Researcher: A tryptophan on a loop stands out in this mostly helical site on the LOB domain of Arabidopsis thaliana LOB domain-containing protein 39. The target sequence is: MSCNGCRVLRKGCSETCILRPCLQWIESAESQGHATVFVAKFFGRAGLMSFISSVPELQRPALFQSLLFEACGRTVNPVNGAVGMLWTRNWHVCQAAVETVLRGGTL

The binder is an antibody Fv, starting as: VH: QVQLVQSGAEVKKPGASVKVSCKGSGYEIKHFIMHWVRQAPGQRLEWIGEIDPQDGETKYNQKFKGRVTLTVDISASTAYMELSSLRSEDTAVYYCARGKSPKLKSILSIWGQGTLVTVSS VL: DVVMTQSPLSLPVTPGEPASISCRSSQSLVDSPGITYLNWYLQKPGQSPQLLIYGASNRASGVPDRFSGSGSGTDFTLKISRVEAEDVGVYYCMQGLEPPYTFGQGTKVEIK

Here is the predicted structure of the unmutated complex.
């Protein structure tokens, strides 16, 4: 059965899917879909899959999480992004944006 | 469905050892820190330690260092906690708990059902 | 070790009324980049703890919006805007900044 990310991207996947393990930290199927759509919209579907596949298997879930934070950070603060929010002690804004996306909200 | 299922209740005598298992399902255990926490009757939660399944690296609460050993069998999707030289004050419910995400390591989001360990003479 | 202190330790409530729990840490829970490592858990009778709030203010998945967290540094608050019967149990704050990670004493919330 296709993972929730591939389902919302309208593609099939198998047990060797590189996206499936990236979503396992997200507890609900609905939120996994919301996160995937948001990240794919921001970086492009091909871009997302290229980023994830470019790193070793053990690093892929952490990279996906970083991409979600970056997409959220750049959306709410285009000048500073996620890294800039960390430096300016505004990480809580980036974290809240991530939670909004997971719930299906709009930033 | 992500869940952690622990081994059953144990009754031990002082001086013995106990090994509690924690089987993860619905996710790949190798990507998440596994924590162990205990709760003596009527007491607060107490962190025992954590293990990173990727390299087996552990961090222990110094209170238990020397008596506790944490291990993971990735192929069995199972984490283990062994506590030796048991005393009556080690009577508690022992929980495994998974970190929320690869980067949010100290946020314990998924908990096992708990394993009661009773140490009595 | 970081000492976590909750108040009150016992909180009888009337359904529909607000509730507030305080948690203080013996040192700041904010790391040098500015991330806050304060979590709240609820342990309902006979159950394992469940995550309510992380990072002082972020509601975990599936947690109703009547639960909110606030605070920074060393002083933190969990609020329940309207207590429901299913909210009974023991609430714990936890610091996740420095091992050994430590919990507060717990606040027992029960219907009076």
């Amino acid at each position: 059965m296709s993972c929730n990310g591939c389902r919302v991207l309208r593609k099939g996947c198998s047990e060797t899917c590189i996206l499936r393990p990236c979503l396992q930290w997200i507890e609900s199927a609905e939120s996994q879909g919301h996160a995937t759509v948001f990240v794919a919209k921001f970086f492009g579907r091909a871009g997302l899959m290229s980023f994830i596949s470019s790193v070793p298997e053990l690093q892929r879930p952490a990279l996906f999480q970083s991409l979600l934070f970056e997409a959220c950070g750049r959306t709410v603060n285009p000048v500073n992004g996620a890294v800039g929010m960390l430096w300016t002690r505004n990480w809580h804004v980036c974290q809240a944006a991530v939670e909004t996306v997971l719930r299906g909200g709009t930033l | 469905q992500v869940q952690l299922v622990q081994s059953g209740a144990e009754v031990k005598k002082p001086g013995a050892s106990v090994k509690v298992s924690c089987k993860g399902s619905g996710y790949e255990i190798k990507h998440f820190i596994m924590h162990w926490v205990r709760q003596a009757p009527g007491q607060r939660l107490e962190w025992i330690g954590e293990i990173d399944p990727q390299d087996g690296e552990t961090k222990y609460n110094q209170k238990f260092k020397g008596r506790v050993t944490l291990t993971v069998d990735i192929s069995a999707s199972t984490a283990y906690m062994e506590l030796s030289s048991l005393r009556s004050e080690d009577t508690a419910v022992y929980y495994c708990a998974r970190g929320k995400s690869p980067k949010l390591k100290s946020i314990l989001s998924i908990w096992g059902q708990g394993t009661l360990v009773t140490v009595s003479s | 070790d970081v000492v976590m202190t909750q108040s009150p330790l016992s909180l009888p409530v009337t359904p529909g009324e607000p509730a507030s729990i305080s948690c203080r840490s013996s040192q700041s829970l904010v790391d040098s980049p500015g991330i806050t490592y304060l979590n709240w858990y609820l342990q309902k009778p006979g159950q394992s703890p469940q995550l309510l709030i992380y990072g002082a203010s972020n509601r975990a998945s599936g947690v109703p919006d009547r639960f909110s967290g606030s605070g920074s540094g060393t002083d933190f608050t969990l609020k329940i805007s309207r207590v429901e019967a299913e909210d009974v149990g023991v609430y714990y704050c936890m610091q996740g900044l420095e091992p050994p990670y430590t919990f507060g004493q717990g606040t027992k919330v029960e219907i009076k």

Modeller: Every structure and binding change I describe is a computed prediction, and none is an observation. H: and L: mark the binder's heavy and light chains, and target residues have no prefix. Numbering runs sequentially along each chain. Each mutant is made from and compared with the reference, the best design so far.

Researcher: H:Phe32, in CDR-H1, rests against Gln24 and that tryptophan, Trp25. Can I order H: phenylalanine 32 to histidine without losing binding?

Modeller: No, predicted binding drops. The mutant has no reliable pose, but a smaller, more polar ring plausibly covers Trp25 less well.

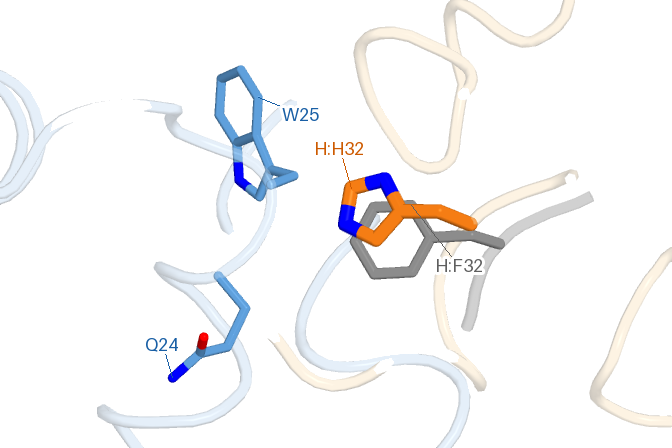
H: phenylalanine 32 to histidine, with the old side chain gray, the new one orange and target residues Gln24 and Trp25 blue. Each close-up shows one of several predicted models, with close polar atoms joined by dashes; the discussion ignores those that don't recur across predictions.

Researcher: H:Ser109, in CDR-H3, just grazes Glu27. Report the expected outcome of H: serine 109 to histidine.

Modeller: Likely comparable to the reference, so serine stays. The histidine's placement is too uncertain to interpret.

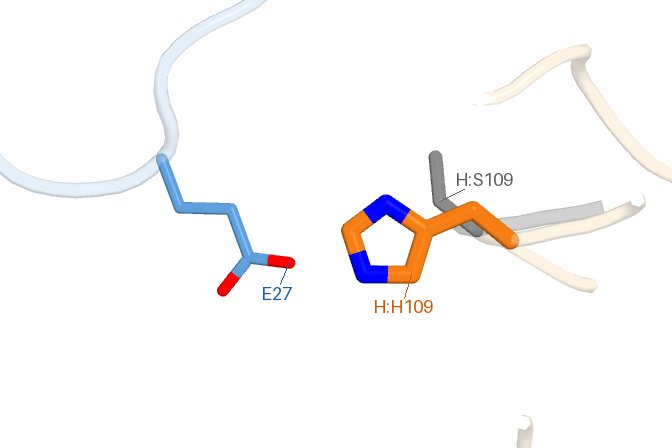
H: serine 109 to histidine, with target Glu27.

Researcher: H:Lys30, in CDR-H1, forms a salt bridge with Glu57 and lies against Leu58. Explain what H: lysine 30 to asparagine does.

Modeller: It impairs predicted binding. The new contacts are uncertain, but asparagine lacks both lysine's charge and its long hydrocarbon stem, and either loss might matter.

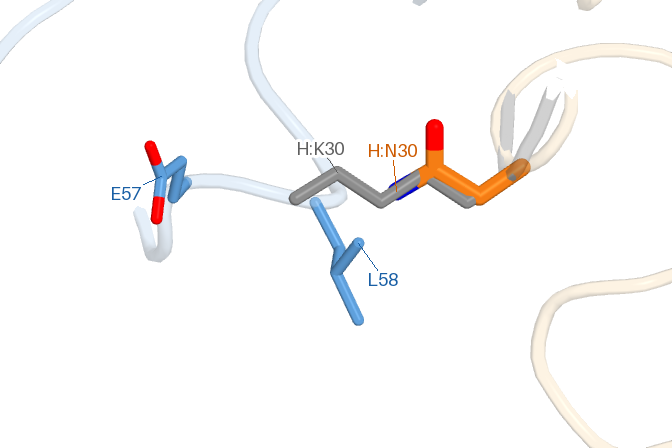
H: lysine 30 to asparagine, with target Glu57 and Leu58.

Researcher: L:Ile35, in CDR-L1, touches Leu86 and Trp91. Is L: isoleucine 35 to leucine bad news?

Modeller: Neither good nor bad in the prediction, so isoleucine stays. Leucine keeps Trp91 and loses Leu86. Contacts gained elsewhere, including a backbone hydrogen bond between L:Pro33 and Trp91, may compensate.

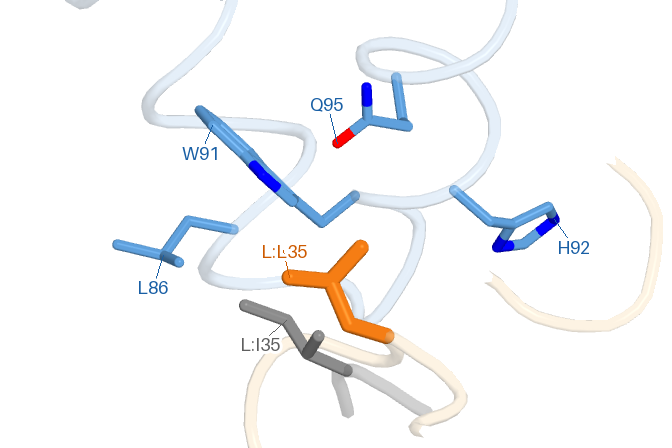
L: isoleucine 35 to leucine, with target Leu86, Trp91, His92 and Gln95.

Researcher: H:Lys103, in CDR-H3, meets Ala62 and Gln65, hydrogen-bonds to Ser66, and bonds to Gln65 through its backbone. What happens with H: lysine 103 to valine?

Modeller: Binding is expected to deteriorate. No dependable pose emerges, though valine, short and branched near the backbone, may fail to reach along this helix.

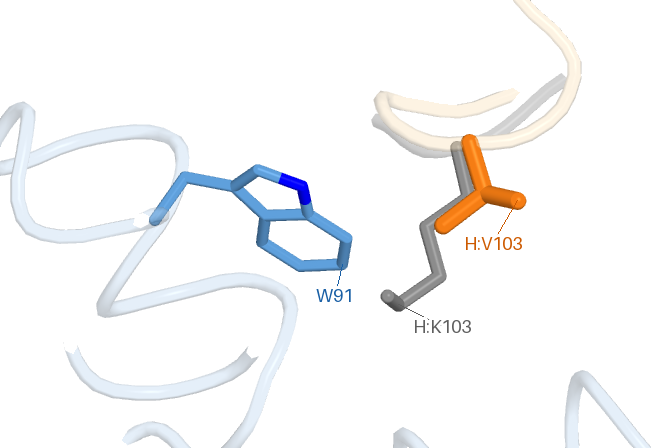
H: lysine 103 to valine, with the old binder laid onto the new pose and target Trp91 drawn.

Researcher: H:Tyr27, in CDR-H1, leans on Gln24. Is H: tyrosine 27 to leucine a gain-of-affinity substitution?

Modeller: No, it reduces predicted affinity. The geometry is unresolved, so I can only suggest that the flat ring supports Gln24 or the binder's own loop better.

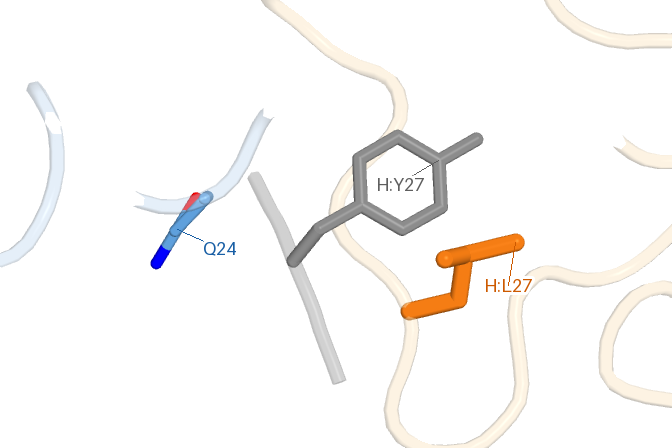
H: tyrosine 27 to leucine, with target Gln24.

Researcher: L:Asn58, in CDR-L2, contacts Gln95. Can I order L: asparagine 58 to valine without losing binding?

Modeller: Yes, predicted binding improves slightly, and this becomes the reference. Valine touches His92 as well as Gln95, while H:Lys100 gains a salt bridge to Glu99 and H:Ile110 meets Glu27. A compact nonpolar group may sit a little better against the helix.

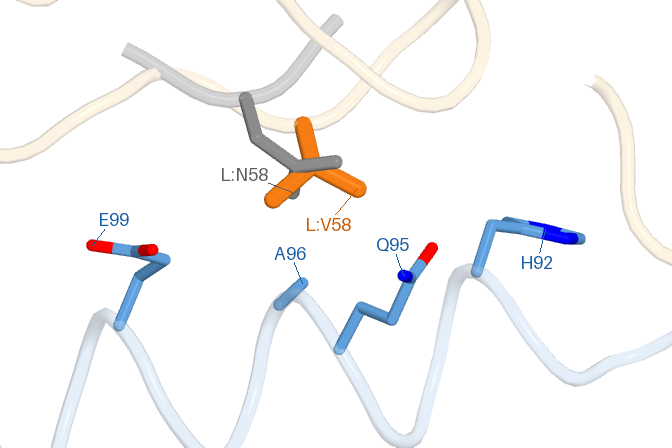
L: asparagine 58 to valine, with target His92, Gln95, Ala96 and Glu99.

Researcher: H:Glu28, in CDR-H1, touches Gln24 and bonds to it through its backbone, but lies near the similarly charged Glu57. Report the expected outcome of H: glutamate 28 to tryptophan.

Modeller: Likely comparable to the reference, so glutamate stays. Tryptophan keeps the backbone bond and reaches Pro21 and Glu57, and H:Gln1 gains contacts around Glu27. Lost packing against Gln24 may offset these additions and the relief of repulsion.

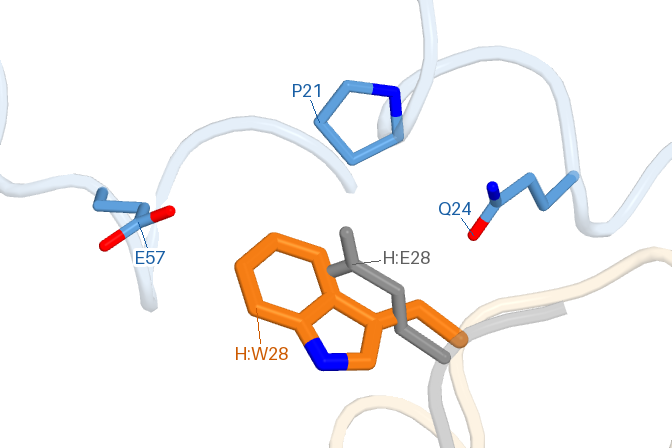
H: glutamate 28 to tryptophan, with target Pro21, Gln24 and Glu57.

Researcher: H:His31, in CDR-H1, sits against Leu58 and Pro61. Explain what H: histidine 31 to tyrosine does.

Modeller: It greatly enhances predicted binding and is carried forward. Tyrosine keeps both partners and adds Pro21. H:Glu28 gains another hydrogen bond to Gln24, while H:Ile110 leaves Glu27. Aromatic rings pair well with prolines, and the larger ring probably spans this nonpolar patch better.

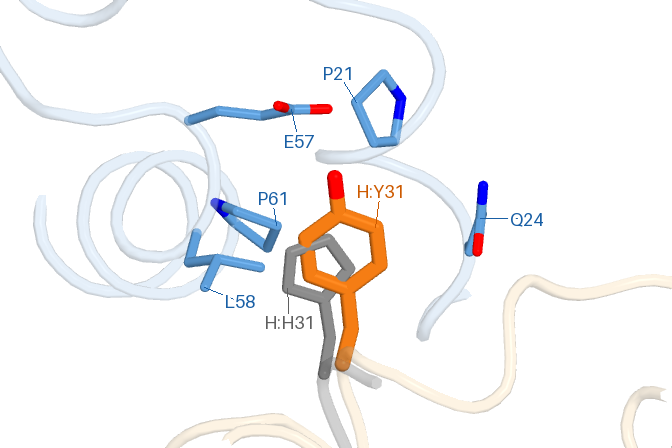
H: histidine 31 to tyrosine, with target Pro21, Gln24, Glu57, Leu58 and Pro61.

Researcher: H:Ser109 now has no consistent target partner. Is H: serine 109 to asparagine bad news?

Modeller: No, it is predicted to be neutral, and serine stays. Asparagine hydrogen-bonds to Glu27, and H:Tyr31 to Glu57. Such bonds may do little more than replace bonds to water.

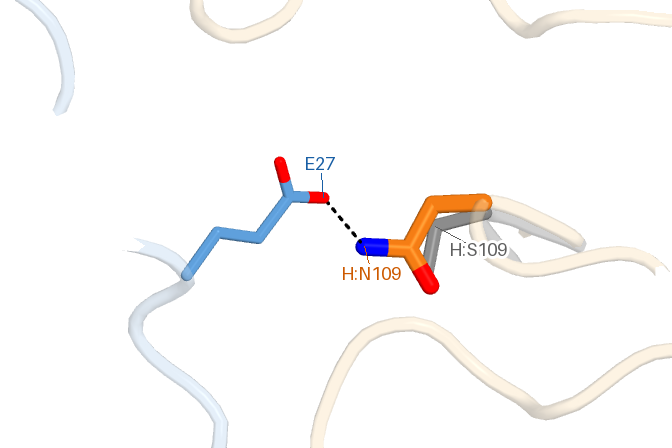
H: serine 109 to asparagine, with target Glu27.

Researcher: H:Lys30 still pairs with Glu57 and touches Leu58. What happens with H: lysine 30 to isoleucine?

Modeller: Binding is expected to improve, making this the reference. Isoleucine gives up the salt bridge and keeps Leu58. Since polar asparagine fares worse here, nonpolar contact with Leu58 seems to matter more than charge.

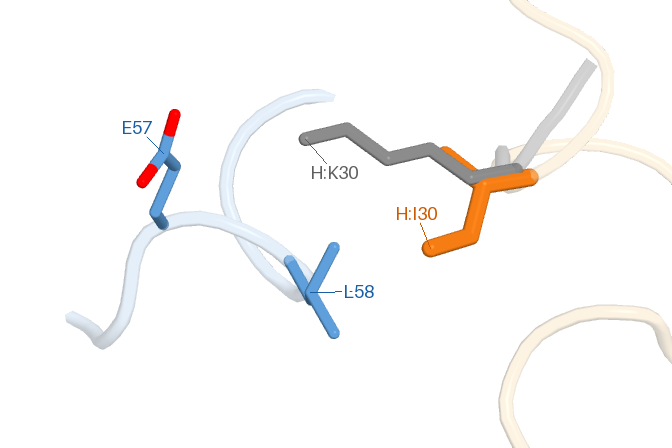
H: lysine 30 to isoleucine, with target Glu57 and Leu58.

Researcher: H:Ser101, in CDR-H3, lies against Trp25 and hydrogen-bonds to Gln65. Is H: serine 101 to tyrosine a gain-of-affinity substitution?

Modeller: No, it sharply reduces predicted affinity. The mutant cannot be placed with confidence, but the ring is probably too bulky for the space between Trp25 and Gln65.

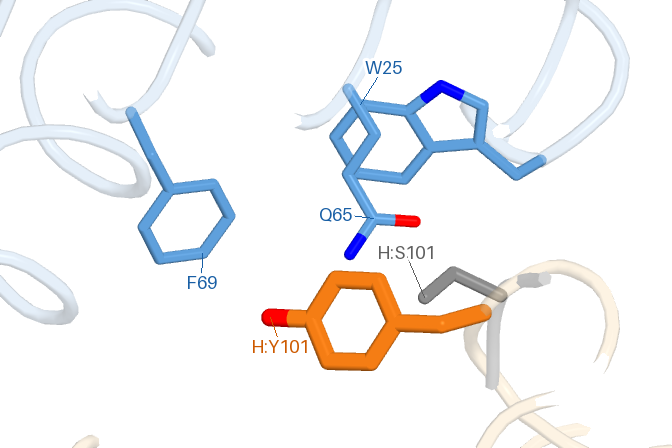
H: serine 101 to tyrosine, with target Trp25, Gln65 and Phe69.

Researcher: H:Glu28 now holds Gln24 by packing and by both backbone and side-chain hydrogen bonds. Can I order H: glutamate 28 to asparagine without losing binding?

Modeller: No, modelled binding drops. Only the backbone bond survives. Asparagine may be too short to keep the other contacts, and unlike tryptophan it offers no replacements.

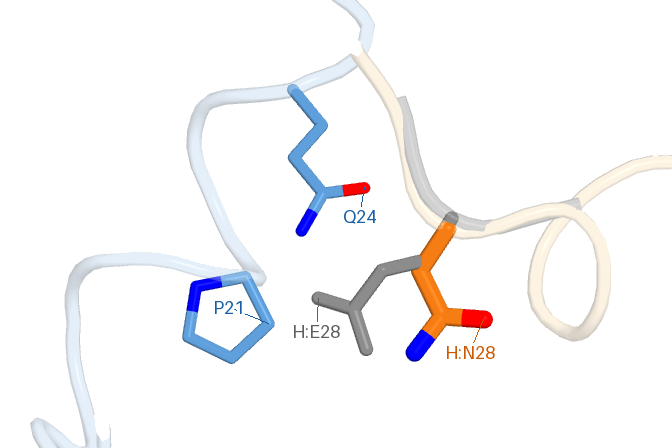
H: glutamate 28 to asparagine, with target Pro21 and Gln24.

Researcher: The framework residue L:Tyr54 touches Glu99 and hydrogen-bonds to it. Report the expected outcome of L: tyrosine 54 to histidine.

Modeller: Likely comparable to the reference, so tyrosine stays. Histidine only brushes Gln95 and Glu99, which suggests the hydrogen bond contributes little in this design.

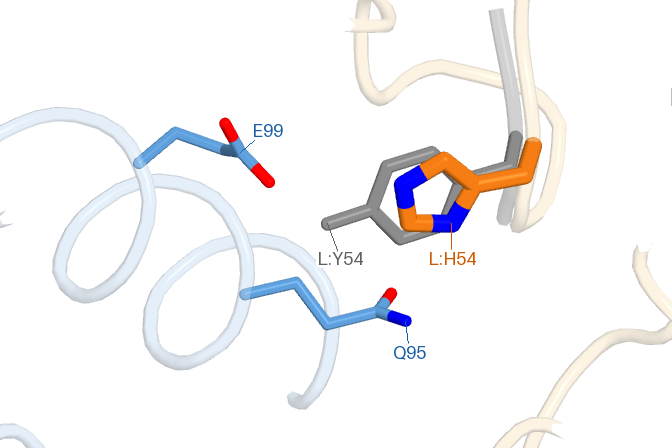
L: tyrosine 54 to histidine, with target Gln95 and Glu99.

Researcher: H:Ser101 still contacts Trp25 and bonds to Gln65. Explain what H: serine 101 to glutamine does.

Modeller: It severely impairs predicted binding. Glutamine touches both residues but loses the hydrogen bond, and H:Lys103 loses its Ala62 contact and backbone bond to Gln65. Contacts regained by H:Tyr27 and H:Ile110 do not compensate. As with tyrosine, extra bulk probably displaces the loop.

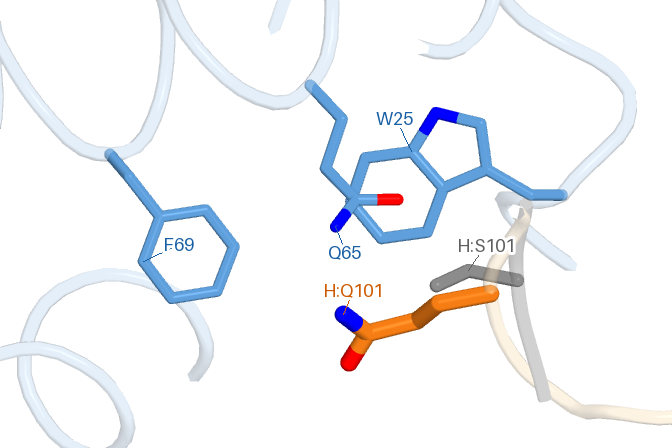
H: serine 101 to glutamine, with target Trp25, Gln65 and Phe69.

Researcher: L:Val58 currently rests on Gln95 and Glu99. Is L: valine 58 to alanine bad news?

Modeller: Neither good nor bad for predicted binding, and valine stays. Alanine hardly reaches either residue, so valine's slight edge over asparagine may owe more to shedding a polar group than to close packing.

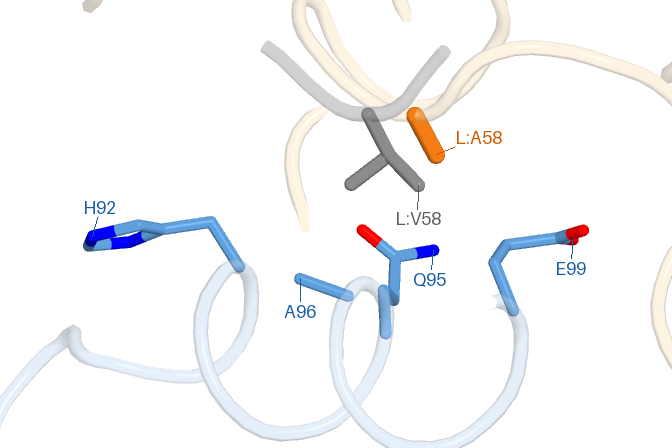
L: valine 58 to alanine, with target His92, Gln95, Ala96 and Glu99.

Researcher: L:Gly55, in CDR-L2, makes only glancing contact with Gln95. What happens with L: glycine 55 to histidine?

Modeller: Binding is expected to deteriorate. Histidine settles against Gln95, L:Tyr54 gains a hydrogen bond to it, and H:Tyr27 meets Gln24, so the contacts do not explain the loss. The loop may need glycine's backbone freedom.

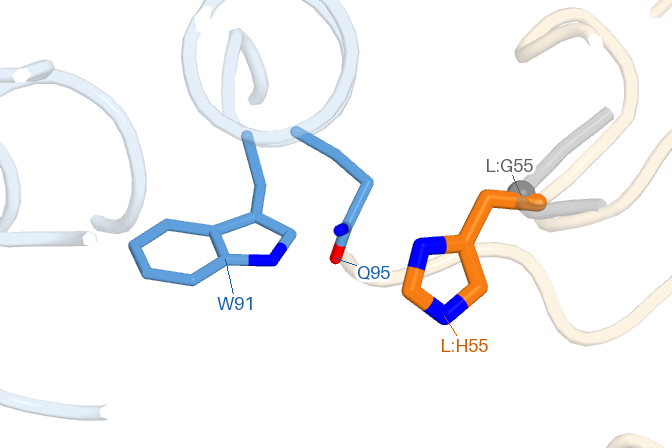
L: glycine 55 to histidine, with target Trp91 and Gln95.

Researcher: L:Pro33, in CDR-L1, presses against Leu86. Is L: proline 33 to asparagine a gain-of-affinity substitution?

Modeller: Yes, predicted affinity improves greatly, and this becomes the reference. Asparagine itself scarcely meets Leu86, but L:Tyr54 gains contact with Trp91 and a hydrogen bond to Gln95. The benefit looks indirect: releasing proline's backbone constraint may let the light chain seat better.

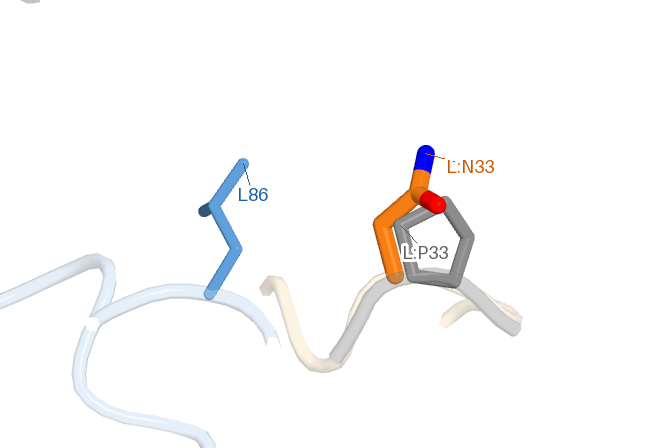
L: proline 33 to asparagine, with target Leu86.

Researcher: H:Lys103 retains its contacts with Ala62, Gln65 and Ser66. Can I order H: lysine 103 to leucine without losing binding?

Modeller: Yes, predicted binding holds steady, though lysine stays in the reference. Leucine touches the same residues and keeps the backbone bond to Gln65, losing the bond to Ser66. New contacts elsewhere, with Leu58 and Arg89, may help. Given valine's result, reach and shape seem more important here than charge.

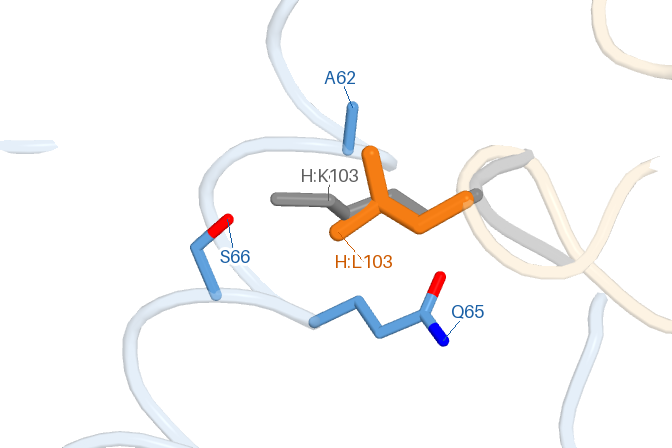
H: lysine 103 to leucine, with target Ala62, Gln65 and Ser66.

Researcher: Which design ranks best overall?

Modeller: The one carrying H:Ile30, H:Tyr31, L:Asn33 and L:Val58. It is predicted to bind far better than the start, and its interface is modelled with confidence. Its sequence is: VH: QVQLVQSGAEVKKPGASVKVSCKGSGYEIIYFIMHWVRQAPGQRLEWIGEIDPQDGETKYNQKFKGRVTLTVDISASTAYMELSSLRSEDTAVYYCARGKSPKLKSILSIWGQGTLVTVSS VL: DVVMTQSPLSLPVTPGEPASISCRSSQSLVDSNGITYLNWYLQKPGQSPQLLIYGASVRASGVPDRFSGSGSGTDFTLKISRVEAEDVGVYYCMQGLEPPYTFGQGTKVEIK

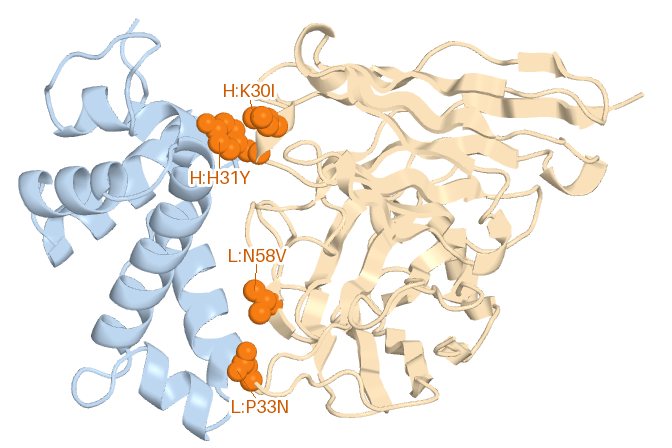
The whole final complex, with the target pale blue, the binder pale orange and side chains that differ from the start as orange spheres.

Researcher: What does this target want from a binder?

Modeller: The predictions favor nonpolar cover for Pro21, Leu58 and Pro61, from an aliphatic H:Ile30 and an aromatic H:Tyr31. Around Gln24 and Trp25, they favor the rings of H:Tyr27 and H:Phe32, and a side chain with the reach of H:Glu28. In CDR-H3, small H:Ser101 links Trp25 to Gln65, H:Pro102 lies against Trp25, Pro61 and Ala62, and H:103 takes lysine or leucine.

On the light chain, they favor asparagine over proline at L:33, glycine at L:55 and, mildly, a small nonpolar residue at L:58. L:Tyr54 contacts Trp91, Gln95 and Glu99 in the final design, although histidine is tolerated there in an earlier one.

Above all, the predictions argue against bulk at H:101. They also disfavor asparagine at H:28 or H:30, valine at H:103, leucine at H:27, and histidine at H:32 or L:55. An added hydrogen bond or a retained salt bridge does not by itself mean better predicted binding at this site.